# Designing a minibinder for a polyketide cyclase

The target is a polyketide cyclase from an Acidobacteriota bacterium.

Target sequence: MATVAWAITHSVETNASPAFAWHYLTNIANWDDPPAEFAFRRTVRHRVAWGHAVAGQEPLHWFIREVTPPNAATIEMSLDGAALSFEWRFVGLADGRTRLTQQIVLKGEKADMYLSPVKAAFTANLPNGMNRLATAMANADPSRKSPSSD

Starting binder, a minibinder: MSFIIKSEEDLDLFLDFLEEVLEVLRKNGFDASYSFEKNDNGNYKVKVKIKPKGKVSEKSKIIKKVYNAAIPQLFLYFFQYE

Backbone model:
Amino acid sequence: MATVAWAITHSVETNASPAFAWHYLTNIANWDDPPAEFAFRRTVRHRVAWGHAVAGQEPLHWFIREVTPPNAATIEMSLDGAALSFEWRFVGLADGRTRLTQQIVLKGEKADMYLSPVKAAFTANLPNGMNRLATAMANADPSRKSPSSD
Amino acid sequence: MSFIIKSEEDLDLFLDFLEEVLEVLRKNGFDASYSFEKNDNGNYKVKVKIKPKGKVSEKSKIIKKVYNAAIPQLFLYFFQYE
């Protein structure tokens, strides 16, 4: 039984700095409306966050599994007997820009049960979604904007 | 689950992709819907509700778990910061 059943990787470049890009992705406030139902945990090296659906729906559990500022973050969602991991890397380029890489990984003992719908759900939107994210980060990064233009 | 979208252009695009995801769920035995409202600060709050119509097959449970994961991942591509 394979540990990794499926993976896909895509990279884009953003004008945002690595530190800003990392913070943009890992800021829990961006992930959901900040309701009282969120619980999260802060450590020296890791941040674990949990999200809940609104009342009357099955909860959706997120956690950030690996946090290595500003280089990496891994967001993991549990399936039954499997996991879907969104592994992010932020590599600084010589000009201060960032190569942003996402690897989406399906793994676990029962991963084969999820293979077809996972491929269908996550493959098509990956390149365009990452381009959109890269543009949004660049537009938001104050270190990359000319102060006199604004 | 709920999501904050900060512009009407992003809202329209997010809802287009969201509808595609919800249609897969509807075809697989779920009532899946969204609503949105404009907040006092001008942002849009999108709420997504998914519940079974009746008895849920094992295939439908698998599809729900995957597409439940797909919605927050889609929203990540619409993050807005300051």

Every structure and every verdict below is a prediction model's view of the interface; none of it was measured in a lab.

## 1. Lys64Leu and Ala70Lys

Problem: On helix 2 of the binder, what happens if a charged side chain turns greasy at position 64 while a small one becomes long and charged at position 70?

Solution: The variant is predicted to impair binding, so the starting design remains the best design so far. Lys64 only grazes the target's Glu58, whereas Leu64 packs against the target's Val54 and Gln57. Ala70 sits against the target's Phe122; Lys70 keeps that contact, adds Ala121 and hydrogen-bonds to Ala121's backbone. These local gains don't explain the loss, though the binder also settles into a different placement.

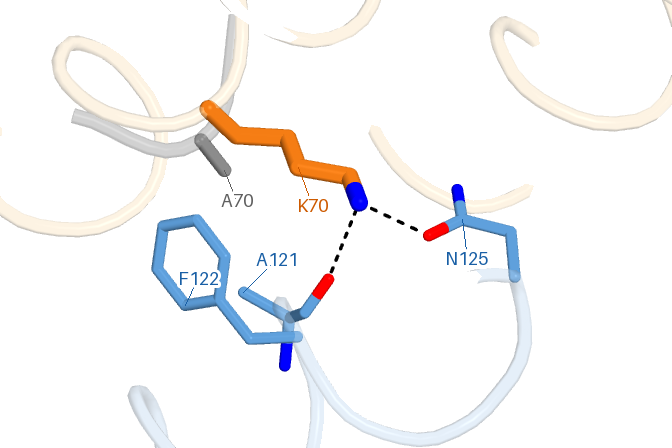
Close-up of Ala70Lys, with the old side chain gray, the new one orange, and the target's Ala121, Phe122 and Asn125 blue. In every panel, a dashed line is a polar contact in that particular model; the text goes by what most predictions agree on, which may be fewer bonds.

## 2. Phe78Tyr and Gln80Gly

Problem: Can the end of helix 2 take a hydroxyl at position 78 while the loop after it gives up its side chain at position 80?

Solution: No: this pair is predicted to impair binding strongly, and neither replacement is kept. Tyr78 still lies against the target's Arg132 and gains a backbone hydrogen bond to it. Gln80, however, holds the target's Tyr24 through its own backbone, and Gly80 loses that bond. Glycine's lack of a side chain may leave the loop less well held, though the pair was only tested together.

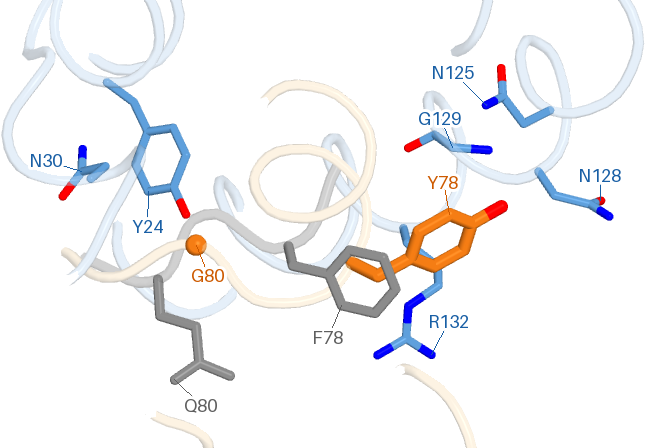
Close-up of Phe78Tyr and Gln80Gly with the target's Tyr24, Asn30, Asn125, Asn128, Gly129 and Arg132.

## 3. Asp10Ile, Ile62Leu, Phe75Met and Phe78Val

Problem: Does the binder tolerate one replacement on helix 1 that removes a charge, plus three on helix 2 that exchange one hydrophobic side chain for another?

Solution: Binding is predicted to be strongly impaired, and the best design so far stands. Asp10 forms a salt bridge with the target's Arg132, Ile62 packs on Met113 and Tyr114, Phe75 on Trp31, and Phe78 on Arg132. With all four changed, the model can't place the binder reliably, so no new contacts can be read. One likely contributor is Asp10Ile, since isoleucine has no charge to offer an arginine.

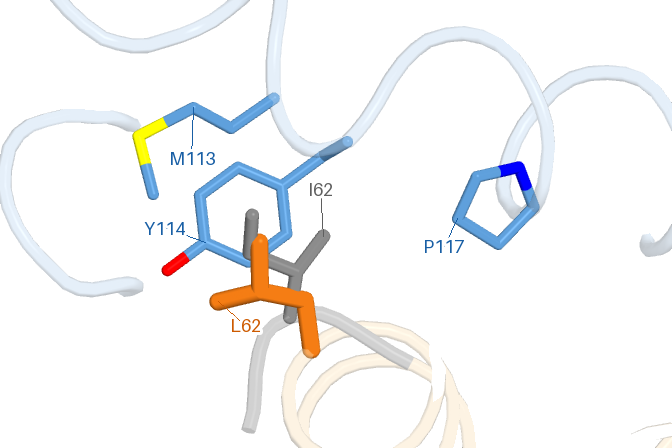
Close-up of Ile62Leu with the target's Met113, Tyr114 and Pro117.

## 4. Ser2Ile and Phe79Arg

Problem: What if the loop at the start of the chain becomes greasier at position 2, and the loop after helix 2 trades an aromatic ring for a positive charge at position 79?

Solution: This variant is predicted to impair binding and is set aside. Phe79 lies among the target's Tyr24, Leu25, Asn30 and Trp31, with a backbone hydrogen bond to Tyr24. Arg79 instead hydrogen-bonds to Asn30 and to the backbone of Ala29. Ser2 has only a light touch on the target, and Ile2 has none that lasts. The exchange of ring packing for polar contacts may cost something here, but the binder also moves, and the test doesn't separate the two replacements.

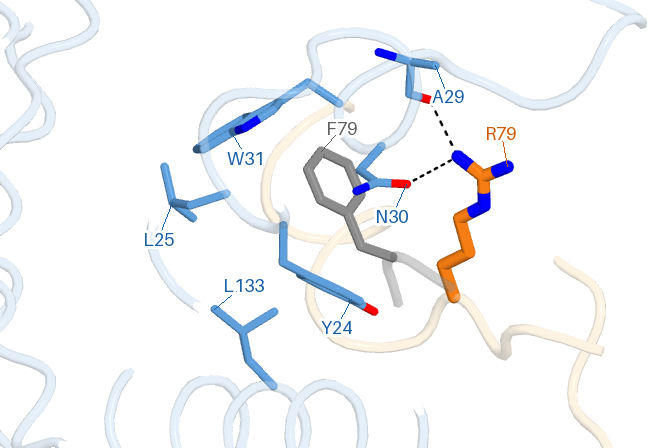
Close-up of Phe79Arg with the target's Tyr24, Leu25, Ala29, Asn30, Trp31 and Leu133.

## 5. Ser2Ile and Phe78Tyr

Problem: How does the tyrosine at position 78 fare when it is paired with isoleucine at position 2?

Solution: It is predicted to impair binding strongly, so the starting design is still the one to beat. Tyr78 keeps its packing on the target's Arg132 and gains a backbone hydrogen bond there, while Ile2 only brushes Asp33. Elsewhere, packing fades between the binder's Lys45 and the target's Asp33, Pro72 and Leu60, and Tyr77 and Met130. The contacts don't say why those losses follow.

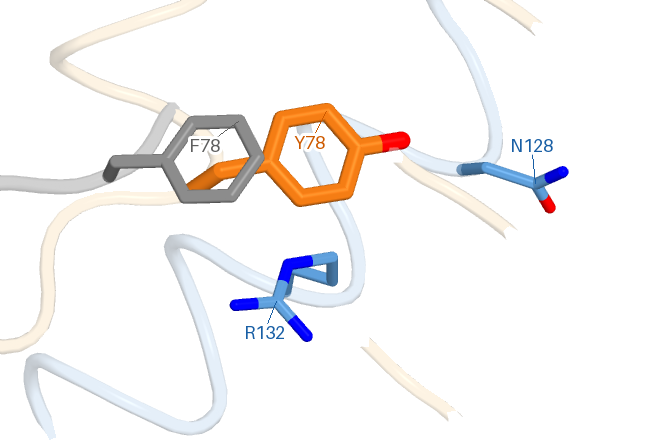
Close-up of Phe78Tyr with the target's Asn128 and Arg132.

## 6. Glu58Asp and Ala70Val

Problem: Are two modest replacements on helix 2, one shortening an acid and one enlarging an alanine, easy to absorb?

Solution: Apparently not, as binding is predicted to be strongly impaired and nothing is carried forward. Glu58 has no lasting contact with the target, while Ala70 packs on its Phe122. Afterwards the model finds no placement it trusts. The contacts offer no clear reason for so large an effect.

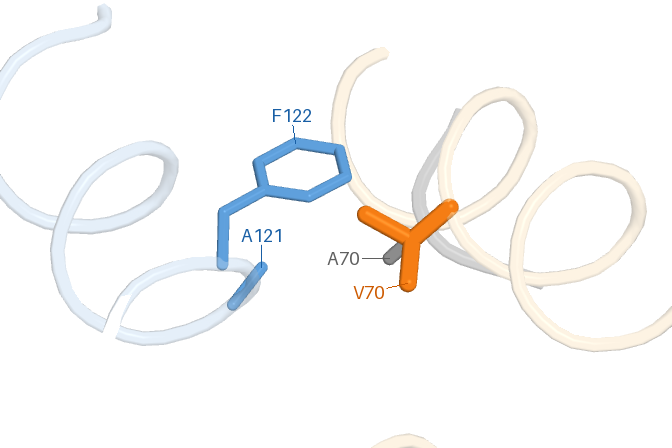
Close-up of Ala70Val with the target's Ala121 and Phe122.

## 7. Ile4Tyr, Lys64Arg, Gln73Arg and Leu76Glu

Problem: Can the binder take a tyrosine in its first loop together with three charged side chains along helix 2?

Solution: The prediction is strongly impaired binding, and the best design so far is unchanged. Leu76 nestles among the target's Leu25, Trp31, Trp88 and Leu133. Gln73 packs on Phe86 and Phe122 and hydrogen-bonds to Gln102, Ile4 packs on Asp33, and Lys64 hardly meets Glu58. The new interface is too uncertain to read, but a negative charge at 76 probably sits badly among such hydrophobic neighbors.

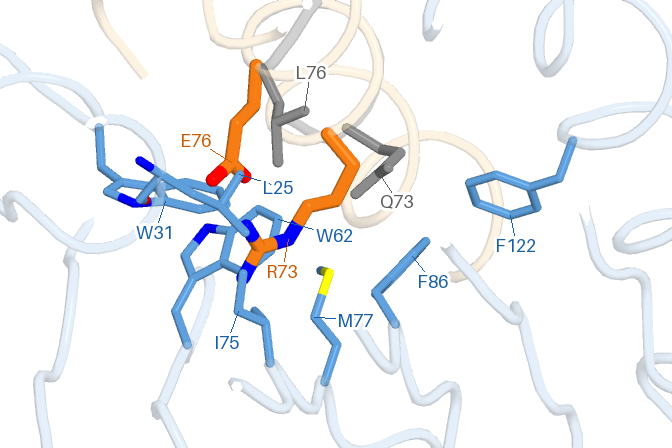
Close-up of Gln73Arg and Leu76Glu, laid onto the earlier design's pose, with the target's Leu25, Trp31, Trp62, Ile75, Met77, Phe86 and Phe122.

## 8. Tyr67Val and Phe78Asp

Problem: What follows when helix 2 loses two aromatic rings, one to valine and one to a negatively charged aspartate?

Solution: The pair is predicted to impair binding strongly and is dropped. Tyr67 packs on the target's Ala121 and Phe78 on its Arg132. An acid facing an arginine might look attractive, yet the model loses confidence in the whole placement. Losing the ring that covers Arg132 may matter more than the added charge, although Tyr67Val could also be responsible.

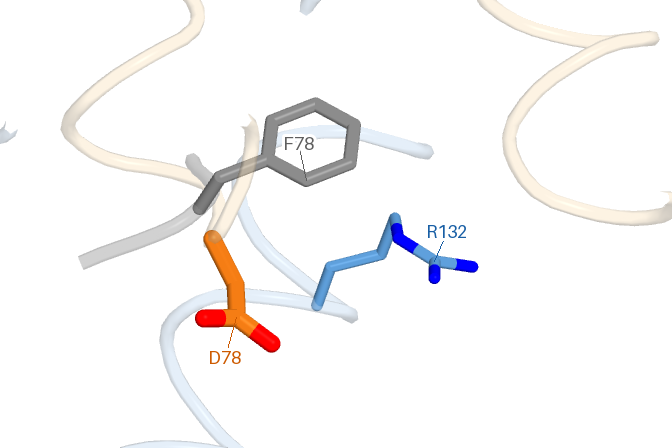
Close-up of Phe78Asp with the target's Arg132.

## 9. Leu13Val, Glu58Thr, Tyr67Trp and Tyr81Met

Problem: Can helix 1 lose a little bulk, helix 2 change at two positions, and the final loop swap its tyrosine for methionine?

Solution: Together these are predicted to impair binding strongly, and none is retained. Tyr81 packs on the target's Phe20, His23, Tyr24 and Asn27 and hydrogen-bonds to His23; Met81 lies on Asn30 and Trp31 instead. Tyr67 loses its hold on Ala121 when it becomes tryptophan. Position 13 stays lightly placed by Arg132, and Thr58 just reaches Met113. Methionine has no hydroxyl to replace the bond to His23, a plausible part of the loss.

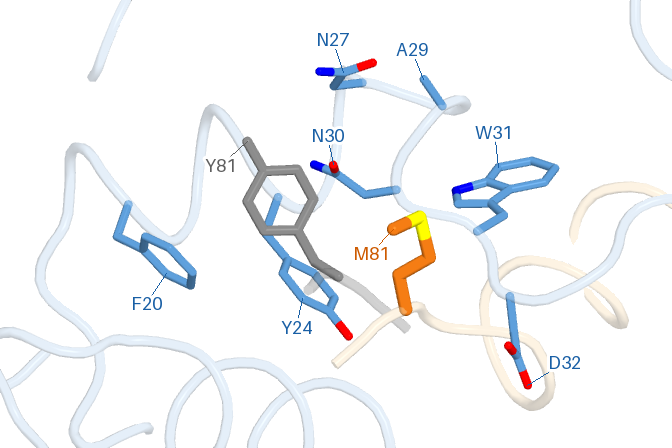
Close-up of Tyr81Met with the target's Phe20, Tyr24, Asn27, Ala29, Asn30, Trp31 and Asp32.

## 10. Val66Ala, Tyr67Met, Asn68Tyr and Ala69Arg

Problem: Could four neighboring positions in the middle of helix 2 all be rebuilt at once?

Solution: Binding is predicted to be strongly impaired, leaving the starting design in front. Val66 packs on the target's Tyr114, Pro117 and Val118, Tyr67 on Ala121, and Ala69 on Met77, while Asn68 merely skims Leu60. No reliable placement survives. A bulky, charged arginine in place of a small alanine beside Met77 is one likely problem, but the four can't be told apart.

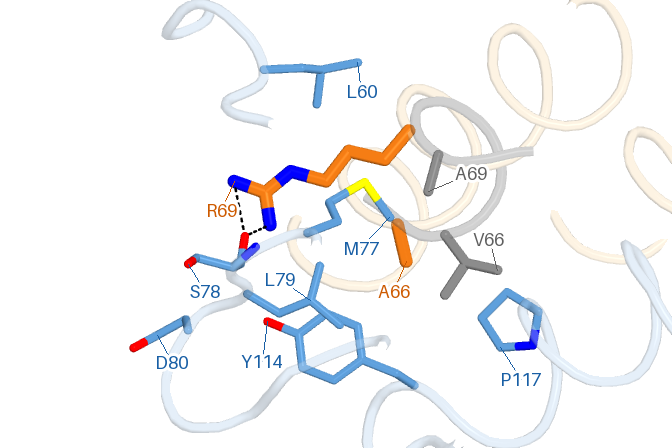
Close-up of Val66Ala and Ala69Arg with the target's Leu60, Met77, Ser78, Leu79, Asp80, Tyr114 and Pro117.

## 11. Lys64Leu, Lys65Pro, Phe78Tyr and Phe79Arg

Problem: What if helix 2 gives up two lysines, for leucine and proline, while its end gains a tyrosine and the next loop an arginine?

Solution: This variant is predicted to improve binding, and all four replacements are carried forward. Leu64 packs on the target's Val54 and Gln57, where Lys64 scarcely met Glu58. Position 65 moves from Tyr114 to Leu79. Tyr78 keeps Arg132 and adds a hydrogen bond to Asn128, while Arg79 gives up its predecessor's wider contacts for packing on Asn30. Nonpolar side chains at 64 and 65 may suit their nonpolar neighbors better, but the binder also shifts, and no single replacement can claim the gain.

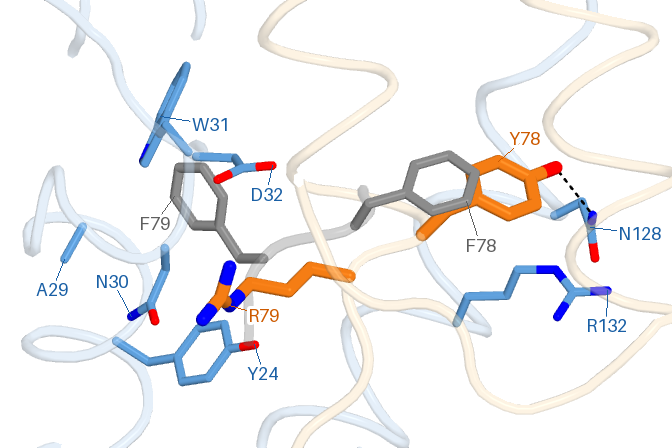
Close-up of Phe78Tyr and Phe79Arg with the target's Tyr24, Ala29, Asn30, Trp31, Asp32, Asn128 and Arg132.

## 12. Ser2Ile and Leu76Ile

Problem: On this new background, does isoleucine work at position 2 in the first loop and at position 76 in helix 2?

Solution: It is predicted to impair binding, so the best design so far keeps Ser2 and Leu76. Leu76 packs on the target's Asn30, Trp31 and Leu133, but Ile76 retains only Trp31. Ile2 just reaches Asp32 and Asp33. The two side chains at 76 are equally greasy, so the difference may lie in shape.

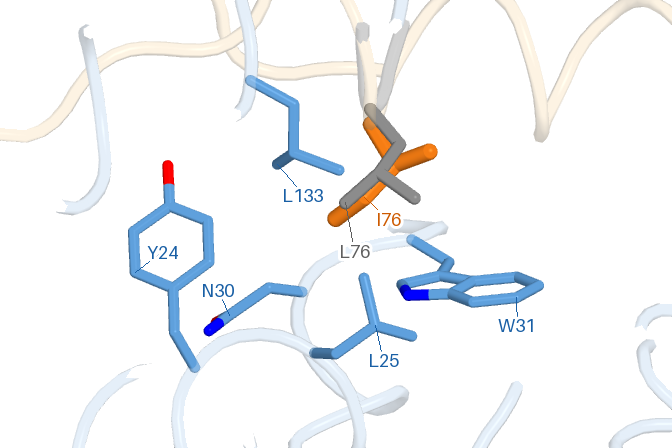
Close-up of Leu76Ile with the target's Tyr24, Leu25, Asn30, Trp31 and Leu133.

## 13. Phe30Gln and Val48Thr

Problem: Can two hydrophobic side chains, one on strand 1 and one on strand 2, become polar?

Solution: Yes, the pair is predicted to improve binding, and both replacements join the best design so far. Phe30 packs on the target's Val54, while Gln30 only skims Val54 and Ala55. Val48 packs on His52, and Thr48 on Pro35. Elsewhere, the binder's Pro72 reaches His52 and Phe75 reaches Pro34, but Leu64 loses Val54. Contacts are traded rather than plainly gained, so they don't fully explain the improvement.

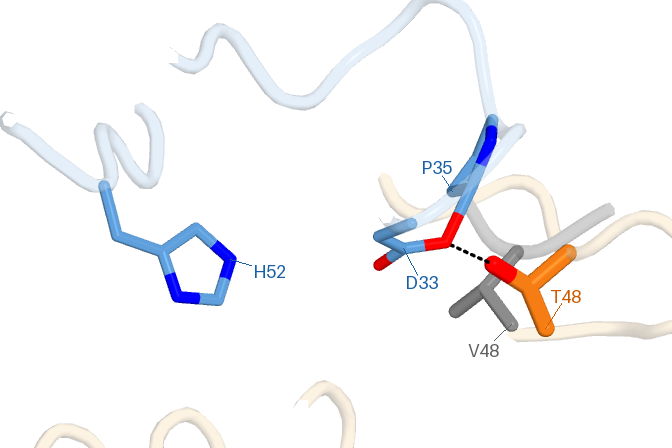
Close-up of Val48Thr with the target's Asp33, Pro35 and His52.

## 14. Val46Ala, Leu64Glu, Ala69Gly and Leu76Phe

Problem: What if strand 2 and helix 2 each lose a little bulk, while helix 2 also gains a charge at 64 and a ring at 76?

Solution: Binding is predicted to be strongly impaired, and nothing changes in the best design so far. Leu64 packs on the target's Gln57, Ala69 on Trp62 and Met77, and Leu76 on Asn30, Trp31 and Leu133; Val46 is only near Pro34. The model can't settle the new complex. Glycine has no side chain to offer Trp62 and Met77, which may contribute.

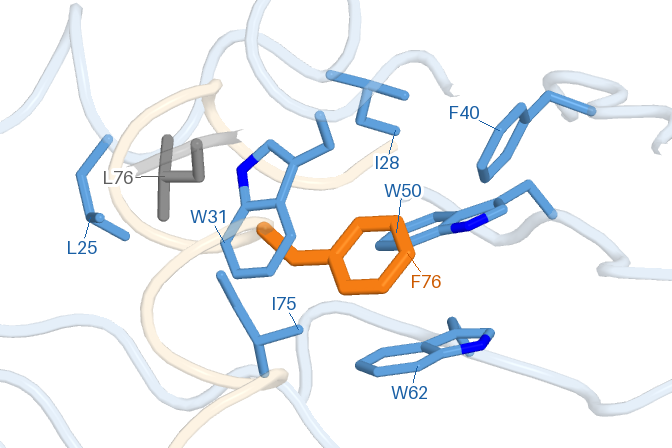
Close-up of Leu76Phe, laid onto the earlier design's pose, with the target's Leu25, Ile28, Trp31, Phe40, Trp50, Trp62 and Ile75.

## 15. Ser2Ile and Ala70Lys

Problem: Does lysine at position 70 of helix 2 do any better here, alongside isoleucine at position 2?

Solution: The pair is predicted to impair binding strongly and goes no further. Lys70 hydrogen-bonds to the target's Asn125 and to the backbone of Ala121, and still packs on Phe122. Ile2 gains a backbone hydrogen bond to Asp33. Yet the binder's Gln73 loses its bond to Gln102, Phe75 its packing on Pro34, and Arg79 its bond to Asn30's backbone. Those losses may outweigh the new polar contacts.

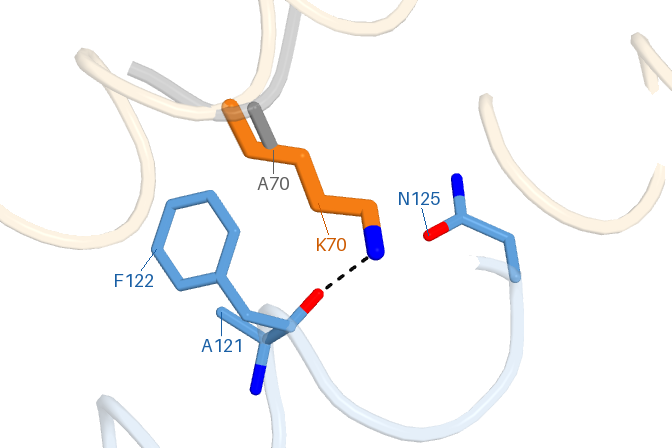
Close-up of Ala70Lys with the target's Ala121, Phe122 and Asn125.

## 16. Thr48Val and Ile71Lys

Problem: Can strand 2 return to valine at position 48 while helix 2 takes a positive charge at position 71?

Solution: This is predicted to impair binding strongly, so Thr48 and Ile71 stay. Thr48 packs on the target's Pro35, and Ile71 lies just within reach of Asp33. A lysine might be expected to suit that aspartate, but the model finds no dependable placement, and the contacts don't show why.

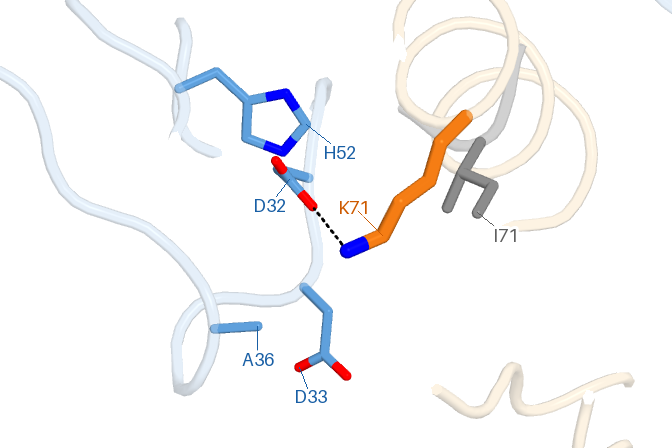
Close-up of Ile71Lys with the target's Asp32, Asp33, Ala36 and His52.

## 17. Asp10Gly, Phe17Met, Phe75Trp and Tyr78Leu

Problem: What if helix 1 loses a charge and a ring, while helix 2 gains a larger ring at 75 and loses one at 78?

Solution: The variant is predicted to impair binding, and the best design so far holds. Gly10 can't form Asp10's salt bridge with the target's Arg132. Met17 keeps Asn125 but not Ala124, and Leu78 keeps Arg132 but not the hydrogen bond to Asn128. Trp75 moves from Pro34 to Asn30 and Trp31. Losing the charge pair is a likely cost, though not an isolated one.

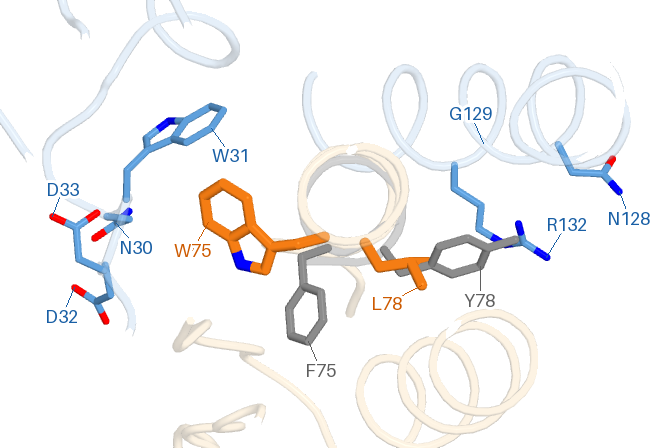
Close-up of Phe75Trp and Tyr78Leu with the target's Asn30, Trp31, Asp32, Asp33, Asn128, Gly129 and Arg132.

## 18. Phe17Asp and Ala70Lys

Problem: How does lysine at position 70 behave when helix 1 also swaps a ring for an acid at position 17?

Solution: Predicted binding is about unchanged, so the replacements are not carried forward. Phe17 packs on the target's Ala124 and Asn125, while Asp17 only grazes Asn125. Lys70 again packs on Ala121 and Phe122 and bonds to Ala121's backbone. Tyr78 loses its hydrogen bond to Asn128. These gains and losses may roughly cancel.

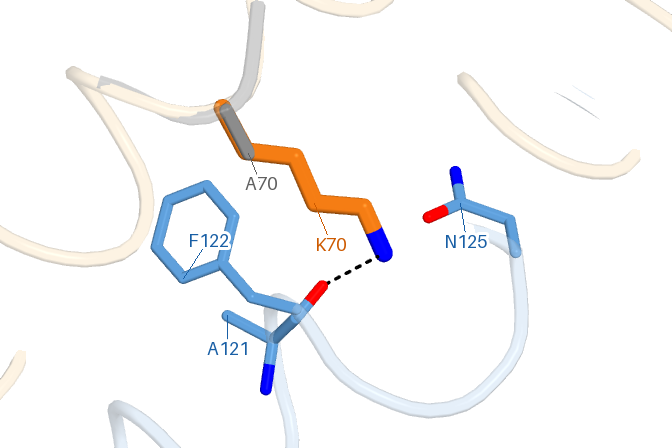
Close-up of Ala70Lys with the target's Ala121, Phe122 and Asn125.

## The final design

The best design overall is the variant from trial 13. It carries Phe30Gln, Val48Thr, Lys64Leu, Lys65Pro, Phe78Tyr and Phe79Arg, and is predicted to bind far better than the start.

Final sequence: MSFIIKSEEDLDLFLDFLEEVLEVLRKNGQDASYSFEKNDNGNYKVKTKIKPKGKVSEKSKIILPVYNAAIPQLFLYYRQYE

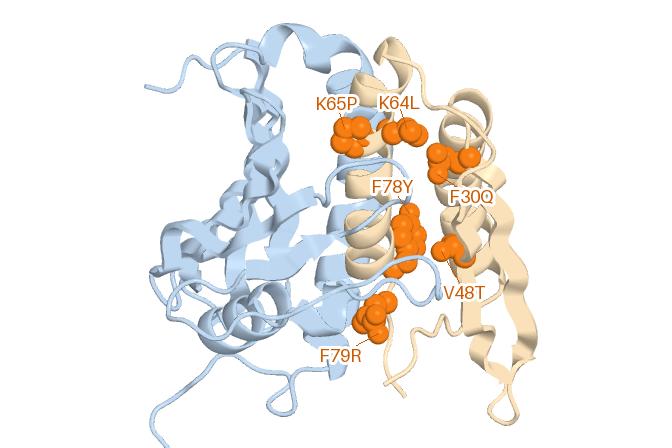
The whole final complex, with the target pale blue, the binder pale orange, and the side chains that differ from the start shown as orange spheres.

## What this target wants from a binder

The predictions favor a mostly hydrophobic helix 2 as the core of the interface. Position 76 is the most consistent: leucine suits the target's Asn30, Trp31 and Leu133, and every variant with glutamate, isoleucine or phenylalanine there does worse, always in company. Nearby, small alanine at 69 fits against Trp62 and Met77, and Gln73 combines packing on Phe86 and Phe122 with a hydrogen bond to Gln102.

At the edges, polar groups earn a place. The predictions favor an acid at position 10 to pair with Arg132, and an aromatic ring at 78, where tyrosine can also bond to Asn128. Leucine at 64, proline at 65 and arginine at 79 belong to an improved combination, as do glutamine at 30 and threonine at 48, but none has been shown to help alone.

Some cautions are softer. Isoleucine at position 2 appears only in variants that do worse, never by itself. Lysine at 70 ranges from harmful to neutral depending on its partners, so its extra hydrogen bonds are no promise of tighter predicted binding. What the predictions most clearly advise against is disturbing several helix 2 contacts at once, especially by putting charge among the target's hydrophobic side chains.